# Reading an antibody interface on an Rrf2 family regulator

The surface this antibody Fv covers is made mostly of loops, with short stretches of helix and strand, and it mixes charged side chains with small nonpolar ones. It belongs to an Rrf2 family transcriptional regulator from Candidatus Falkowbacteria, and the sequence shown may be just one domain. All structures and binding effects here are predicted by a model, and none is an experimental finding.

Target: MFQISAKTDYGLLIMLELARHTDQVVPLSPLAKRLKVSSPYLSQIANHLQKAGLIISREGSGGGYTLARPASKIEVMSVLEALSGEMKVRCTHSGGACPHFRDCGLKSAWPILIDDIKLSLSKRTLSSLLKQTI

Starting design: VH: EVQLVESGGGLVQPGGSLRLSCEASEIISNNYSMNWVRQAPGKGLEWVSIIDPKNYIDYADSVKGRFTISRDNSKNTMYLQMNSLRAEDTAVYYCARDLLPYTPGFWGQGTLVTVSS VL: QSVLTQPPSVSAAPGQKVTISCSGSSSNIGRRFVSWYQQLPGTAPKLLIYDNNKRPSGIPDRFSGSKSGTSATLGITGLQTGDEADYYCGTYDADLEYFVFGGGTKLTVL

Computed backbone of the complex, before any changes:
């Protein structure tokens, strides 16, 4: 069973918080307090999102972040890849390093299944995900 | 102090093409979106297109499918390829660098495009 | 025909105060940062206000911005003859999915 990492979960929460407040600069300290996590931890996650071009640091009084693009123009898949890297399985990722690679009946199937998952996730924008939350 | 200089404007017949250039005095690629904005004679401002640092591109509906924005970061230059030009495309075309996303903060002086028979 | 509506013109005497309105909707001003632009006769536009109420460096504090609900307002106090210009509001519109300007307001200083 796939699990969503804490880093990915909190990164999505940062993105959704920014998406809810499109007319203001959003500081992370109140969010860190609300989520009961350290501010340095959220700042580390924000750095990954910023390096991926998904959020922008805003300087000056109040400091914080805004989205780099409107939420309708941000794919959820882009957020996931910024935080967890490209989705891969060990056999195809390792280039045949798996002991079963030569004999594995799934080596041709895994790329197809991964591509189907990626395609499904790429249809979701940050704004469509925001509409699903309460 | 950012300076932006547009060029490539001129007279063209309906159905013709022009390519506009916008040269920046500083590196434009790292953290700044670039815009084209036009102003028909005696009229207000009309936003045309944007290209962001990650090459996300958007167009106003009035030009979608006819205009193509691009950039060459090695030359600090942005372009607007305008095809299938119409009389209503007659305007001064400004390039503008965003201060913040979707906030054109630094403007060139414009280049005139006239589409006339 | 902009989704952002401004009065076509306003006027006031030197030294007085004027306000310029920009009316929009929940798809734009109601949920997005508003910016204001000044265009002096024969010149390119200049950013005057960003983030609803912030001034870029070099803009005097007699220029102010605010918004309430789906409307934004540019305020100019201590009017000078050099303030005679066209003024535009601008913001992102979520229904159009791109940036729009208001129709513009011509300020005359009498």

Binder residues are marked HC (heavy chain) or LC (light chain) and numbered sequentially along each chain. Unmarked residues are the target's. Each step is compared with the working design, the best so far.

## CDR-H3 and the surface around R58

Step 1. HC Y102 rests on P70, LC F33 lies against D23 and Q24, and LC N52 grazes D23. What follows from HC Y102→R, LC F33→K and LC N52→H?

Result: A large predicted loss, with no reliable binding pose. Flexible cations probably replace the two packing rings poorly, though no single substitution can be blamed.

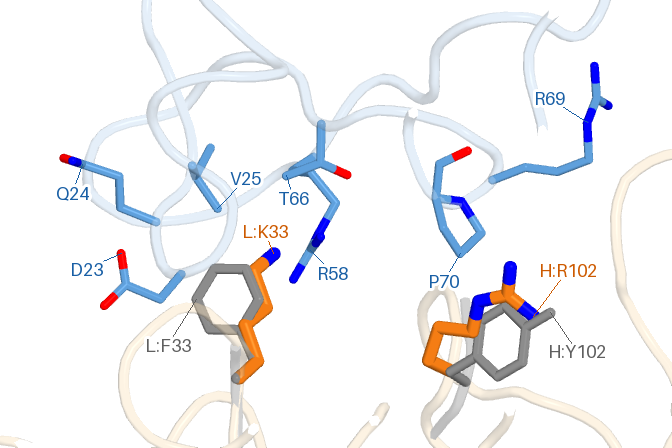
LC F33→K and HC Y102→R are overlaid on the earlier pose near D23, Q24 and P70, with old side chains gray, new ones orange and target residues blue. Only one of the repeated predictions is pictured each time, with dashes for its possible hydrogen bonds; the text follows the consensus of the predictions, so the two can differ.

Step 2. HC L100 packs against R58, LC D51 forms a salt bridge with it, and LC N52 skims D23. How do HC L100→G, LC D51→K and LC N52→T fare?

Result: The predicted loss is large, and the model cannot place the binder confidently. R58 may suffer twice, losing a packing partner and facing a positive charge in place of a negative one.

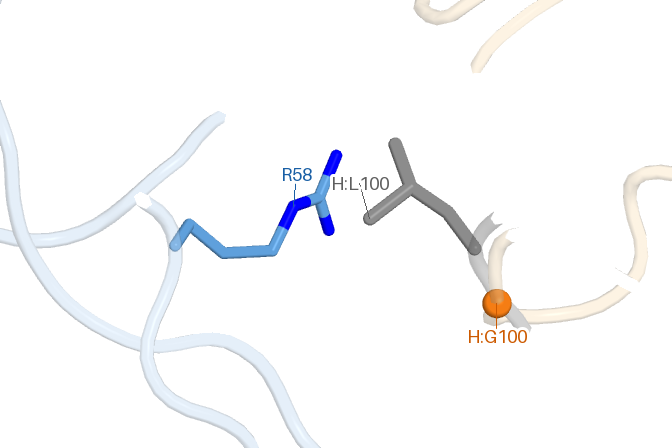
HC L100→G is superimposed on the earlier pose beside R58.

Step 3. HC N31 has no stable contact with the target, while HC L100 leans on R58. What do HC N31→K and HC L100→Y do?

Result: They bring a predicted gain and enter the working design. HC Y100 packs on R58, while HC K31 makes no lasting contact. The tyrosine is the likelier cause, since a ring can lie against arginine's flat charged group, but it is not tested alone.

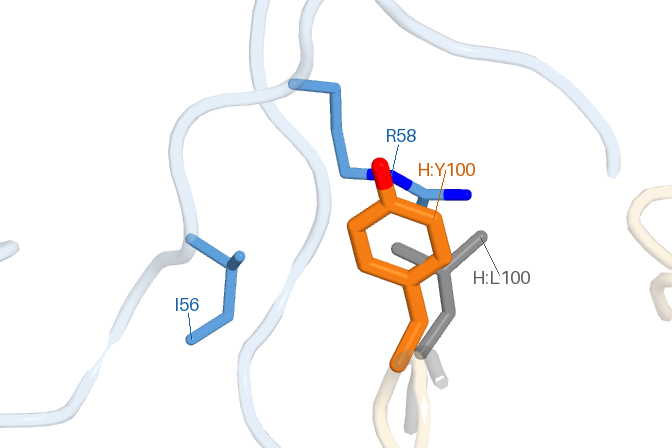
HC L100→Y is shown with I56 and R58.

Step 4. HC K54 sits against A52 and G53, HC Y100 against R58, and HC T103 has no regular partner. What comes of HC K54→R, HC Y100→R and HC T103→S?

Result: A large predicted loss leaves no dependable pose. Repulsion between HC R100 and R58 is one plausible cause.

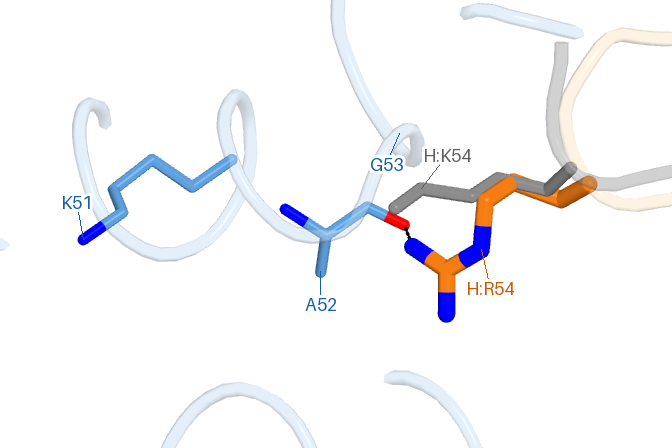
HC K54→R appears with K51, A52 and G53.

## The rim at G53 and the patch around R69

Step 5. HC K54 packs on A52 and G53, LC G30 brushes D23, and LC R31 makes a backbone hydrogen bond to T22. How does the design respond to HC K54→L, LC G30→Y and LC R31→N?

Result: With a predicted loss. HC L54 keeps G53 but loses A52, and LC Y30 still only brushes D23. LC N31 retains the T22 bond and adds one between its backbone and that of D23. The new bond may not make up for lost packing and two lost positive charges.

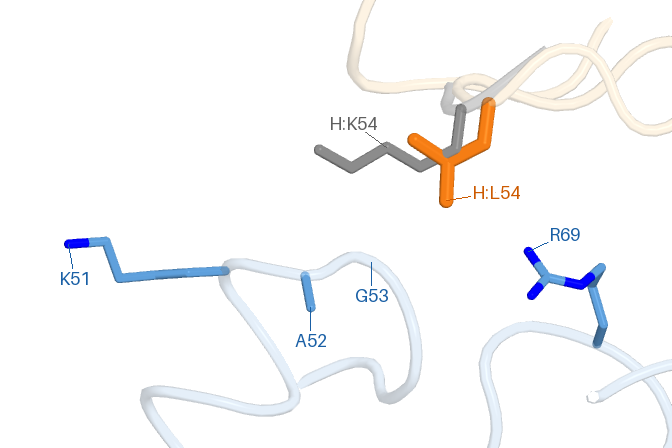
HC K54→L is drawn with K51, A52, G53 and R69.

Step 6. HC Y56 lies on R69 and K73, while HC Y100 and LC D51 both engage R58. What happens with HC Y56→G, HC Y100→R and LC D51→G?

Result: This set gives a large predicted loss and no trustworthy pose. It removes two rings and an acid that all meet basic residues, which probably leaves those residues poorly matched.

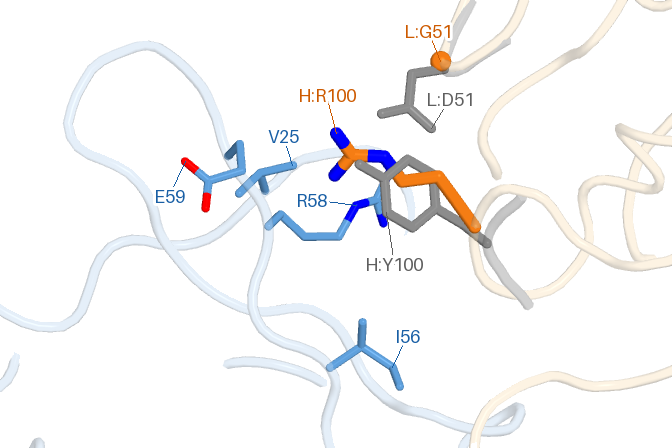
HC Y100→R and LC D51→G are overlaid on the earlier pose among V25, I56, R58 and E59.

Step 7. HC P101 contacts I56 and A68, LC R32 contacts T22, and LC Y92 contacts P70. What is the effect of HC P101→T, LC R32→Y and LC Y92→W?

Result: A predicted gain, so all three are carried forward. HC T101 gives up I56 but packs on A68 and hydrogen-bonds to its backbone, which proline has no donor to do. LC Y32 stays on T22, and the broader LC W92 reaches K73 as well as P70. HC K54 loses its packing on G53. The new bond and wider ring may both help.

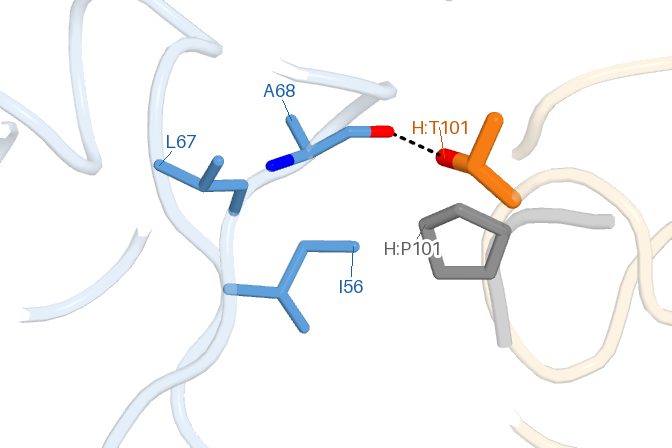
HC P101→T is shown beside I56, L67 and A68.

Step 8. HC Y100 now packs on both I56 and R58, and LC R31 keeps its backbone bond to T22. Where do HC Y100→E and LC R31→T lead?

Result: To a large predicted loss, without a credible pose. Glutamate could in principle pair with R58, but may cover nonpolar I56 poorly. The LC substitution could also be responsible.

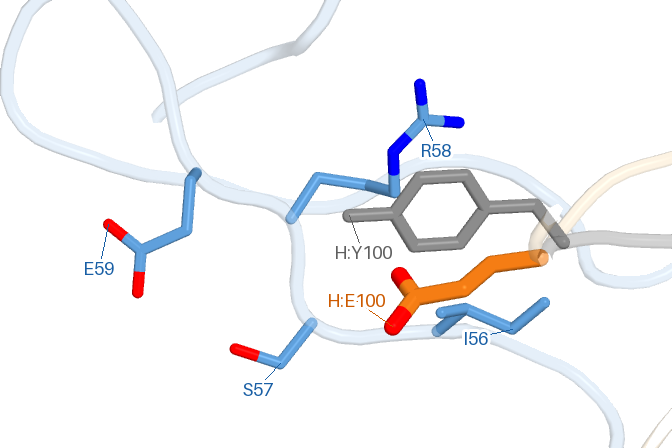
HC Y100→E appears with I56, S57, R58 and E59.

Step 9. HC Y56 spans R69 and K73, and HC Y102 covers P70. What do HC Y56→D and HC Y102→F bring?

Result: The model predicts a large loss and settles on no clear pose. Aspartate matches the nearby charges but probably cannot replace a ring lying along those long side chains. The missing hydroxyl at HC 102 may matter too.

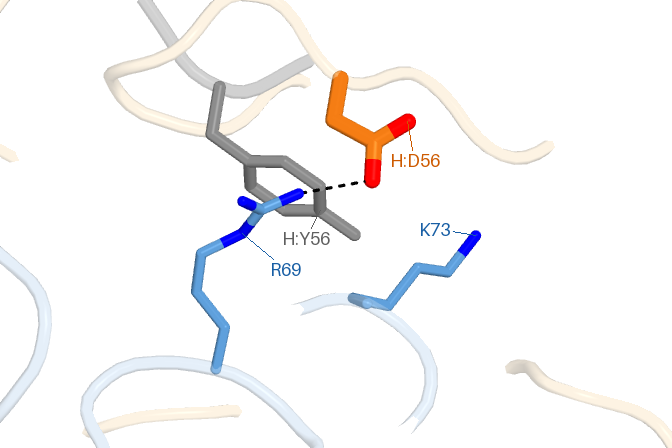
HC Y56→D is drawn with R69 and K73.

Step 10. HC K54 now hydrogen-bonds to the K51 backbone and packs on A52. HC Y56 meets R69 and K73, and HC Y100 meets I56 and R58. What about HC K54→D, HC Y56→L and HC Y100→F?

Result: A large predicted loss, with the pose left uncertain. Aspartate cannot donate lysine's hydrogen bond, and leucine lacks a flat face, so either may contribute. Phenylalanine at HC 100 cannot be judged separately.

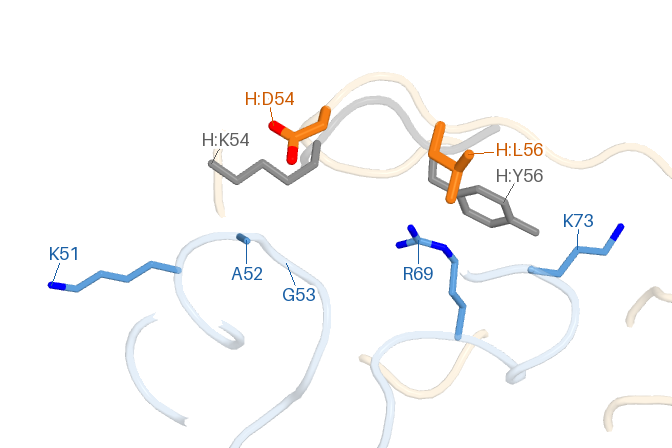
HC K54→D and HC Y56→L are superimposed on the earlier pose near K51, A52, G53, R69 and K73.

Step 11. HC Y56 rests on R69 and K73, and LC Y32 on T22. How do HC Y56→Q and LC Y32→H compare?

Result: They produce a large predicted loss. HC Q56 packs on and hydrogen-bonds to R69 but misses K73, while LC H32 only skims T22 and D23. LC F33 picks up T66, but HC K54 loses its hold on K51 and A52. Reduced packing seems to outweigh the new contacts.

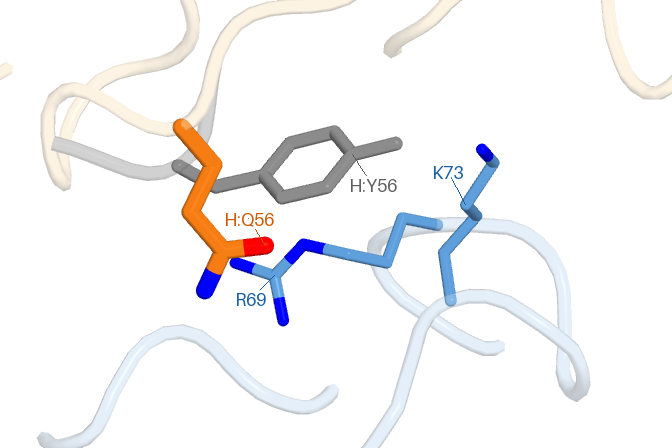
HC Y56→Q is shown with R69 and K73.

## The light-chain loops and their HC neighbours

Step 12. HC Y102 sits on P70, and LC F33 on D23 and Q24. What follows from HC Y102→L and LC F33→R?

Result: No convincing pose emerges, and the predicted loss is large. As in step 1, both rings are gone, suggesting that at least one supplies important packing.

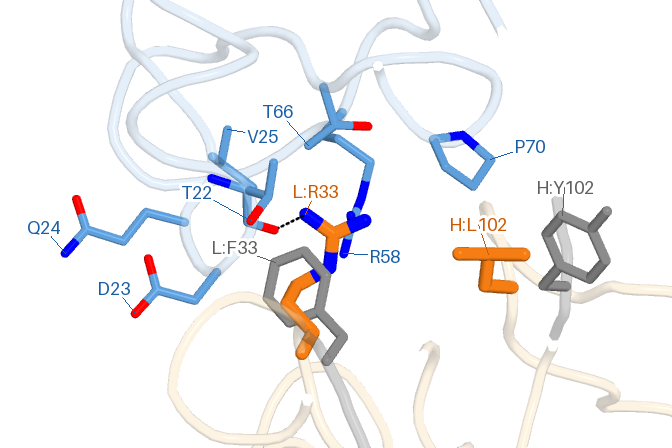
LC F33→R and HC Y102→L appear with target residues including D23, Q24 and P70.

Step 13. LC R31 has its backbone bond to T22, and LC D51 its salt bridge to R58. What happens with LC R31→L and LC D51→N?

Result: A large predicted loss, with no secure placement of the binder. Asparagine keeps aspartate's shape without its charge, which points to the salt bridge, although leucine may share the blame.

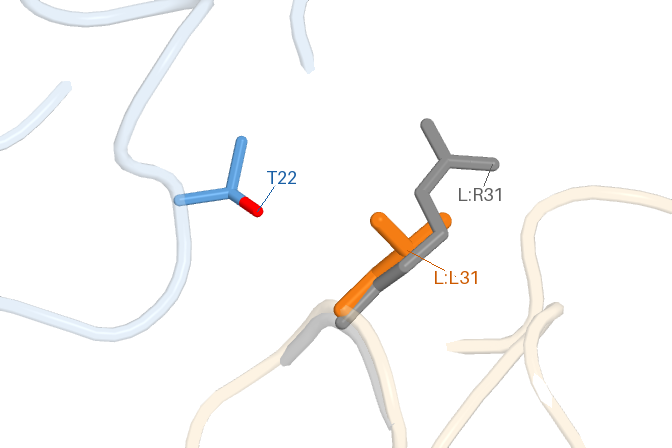
LC R31→L is drawn beside T22.

Step 14. HC K54 engages the K51 backbone and A52, while LC W92 covers P70 and K73. What do HC K54→A and LC W92→F do?

Result: The pair gives a predicted loss. HC A54 lacks the hydrogen bond and only grazes A52, G53 and R69, while LC F92 keeps P70 but not K73. Both side chains appear too small to reach their former partners.

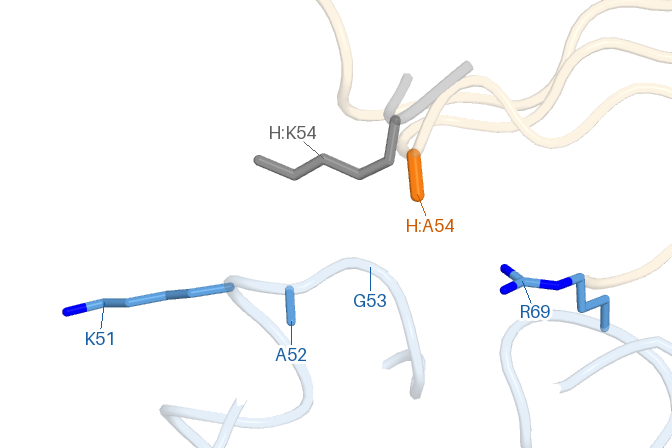
HC K54→A is shown with K51, A52, G53 and R69.

Step 15. HC D52 and LC D51 form salt bridges with R69 and R58 respectively, and HC T101 packs on A68 and bonds to its backbone. How do HC D52→Y, HC T101→V and LC D51→F fare?

Result: The predicted loss is large, despite new packing. HC Y52 lies on R69, P70 and K73, HC V101 on L67, A68 and R69, and LC F51 on V25, R58 and T66. LC F33 also gains T22. However, both salt bridges and the hydrogen bonds to A68 and K51 disappear, and HC Y56 and LC W92 lose K73. Nonpolar contact seems a poor substitute for these pairings.

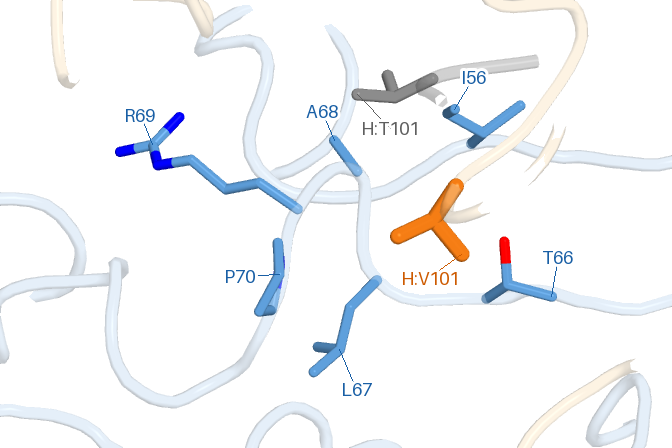
HC T101→V appears among I56, T66, L67, A68, R69 and P70.

Step 16. HC S33, LC A94 and LC Y98 have no persistent target contacts. What comes of HC S33→A, LC A94→D and LC Y98→E?

Result: A predicted gain, and all three are kept. None contacts the target steadily. Elsewhere, HC Y102 adds packing on R69 and LC E97 on K73, while LC K67 loses packing on D23 and HC K64 comes near the like-charged K73. The contacts do not clearly explain the gain, though added negative charge may suit this basic patch.

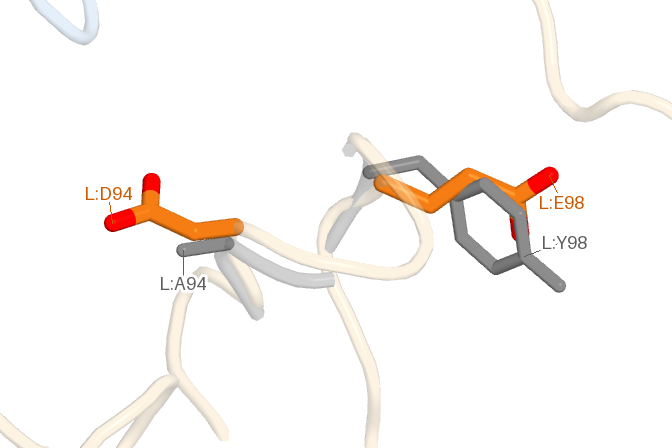
LC A94→D and LC Y98→E are shown, with no target residue close enough to draw.

## The assembled interface

The best design overall comes from step 16 and represents a large predicted gain over the start, with a confidently modelled interface. It carries HC N31→K, HC S33→A, HC L100→Y, HC P101→T, LC R32→Y, LC Y92→W, LC A94→D and LC Y98→E.

Final design: VH: EVQLVESGGGLVQPGGSLRLSCEASEIISNKYAMNWVRQAPGKGLEWVSIIDPKNYIDYADSVKGRFTISRDNSKNTMYLQMNSLRAEDTAVYYCARDLYTYTPGFWGQGTLVTVSS VL: QSVLTQPPSVSAAPGQKVTISCSGSSSNIGRYFVSWYQQLPGTAPKLLIYDNNKRPSGIPDRFSGSKSGTSATLGITGLQTGDEADYYCGTWDDDLEEFVFGGGTKLTVL

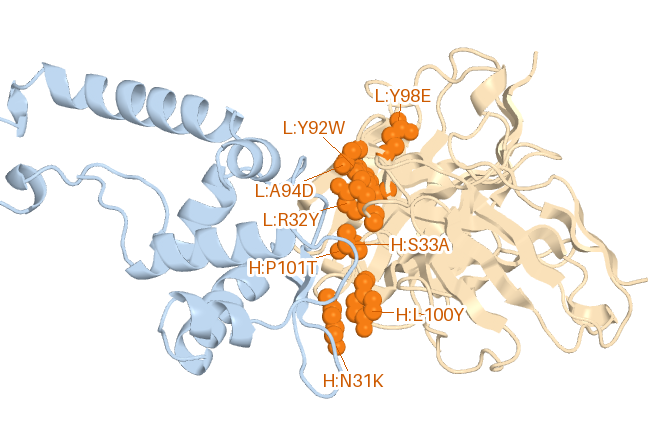
The whole final complex shows the target in pale blue, the binder in pale orange and side chains that differ from the start as orange spheres.

## What this target wants from a binder

The predictions favor meeting the target's basic residues with both an acid and a ring. R58 pairs with LC D51 and HC Y100. R69 pairs with HC D52 and packs against HC Y56 and HC Y102. K73 pairs with HC D58 and LC E97 and packs against HC Y56 and LC W92.

They also favor aromatics over P70 (HC Y102 and LC W92) and along the loop from T22 to Q24 (LC Y32 and LC F33), where LC R31 bonds to T22 and LC K67 pairs with D23. A long hydrogen-bond donor, HC K54, suits the K51 backbone. Small, polar HC T101 suits A68, though only its packing is evident in the final model.

The modelled losses argue against removing the acids at LC 51 and HC 52, charging HC 100, or trading interface rings for smaller or charged side chains, even when new contacts appear. Because every step combines substitutions, these preferences are inferences about individual positions.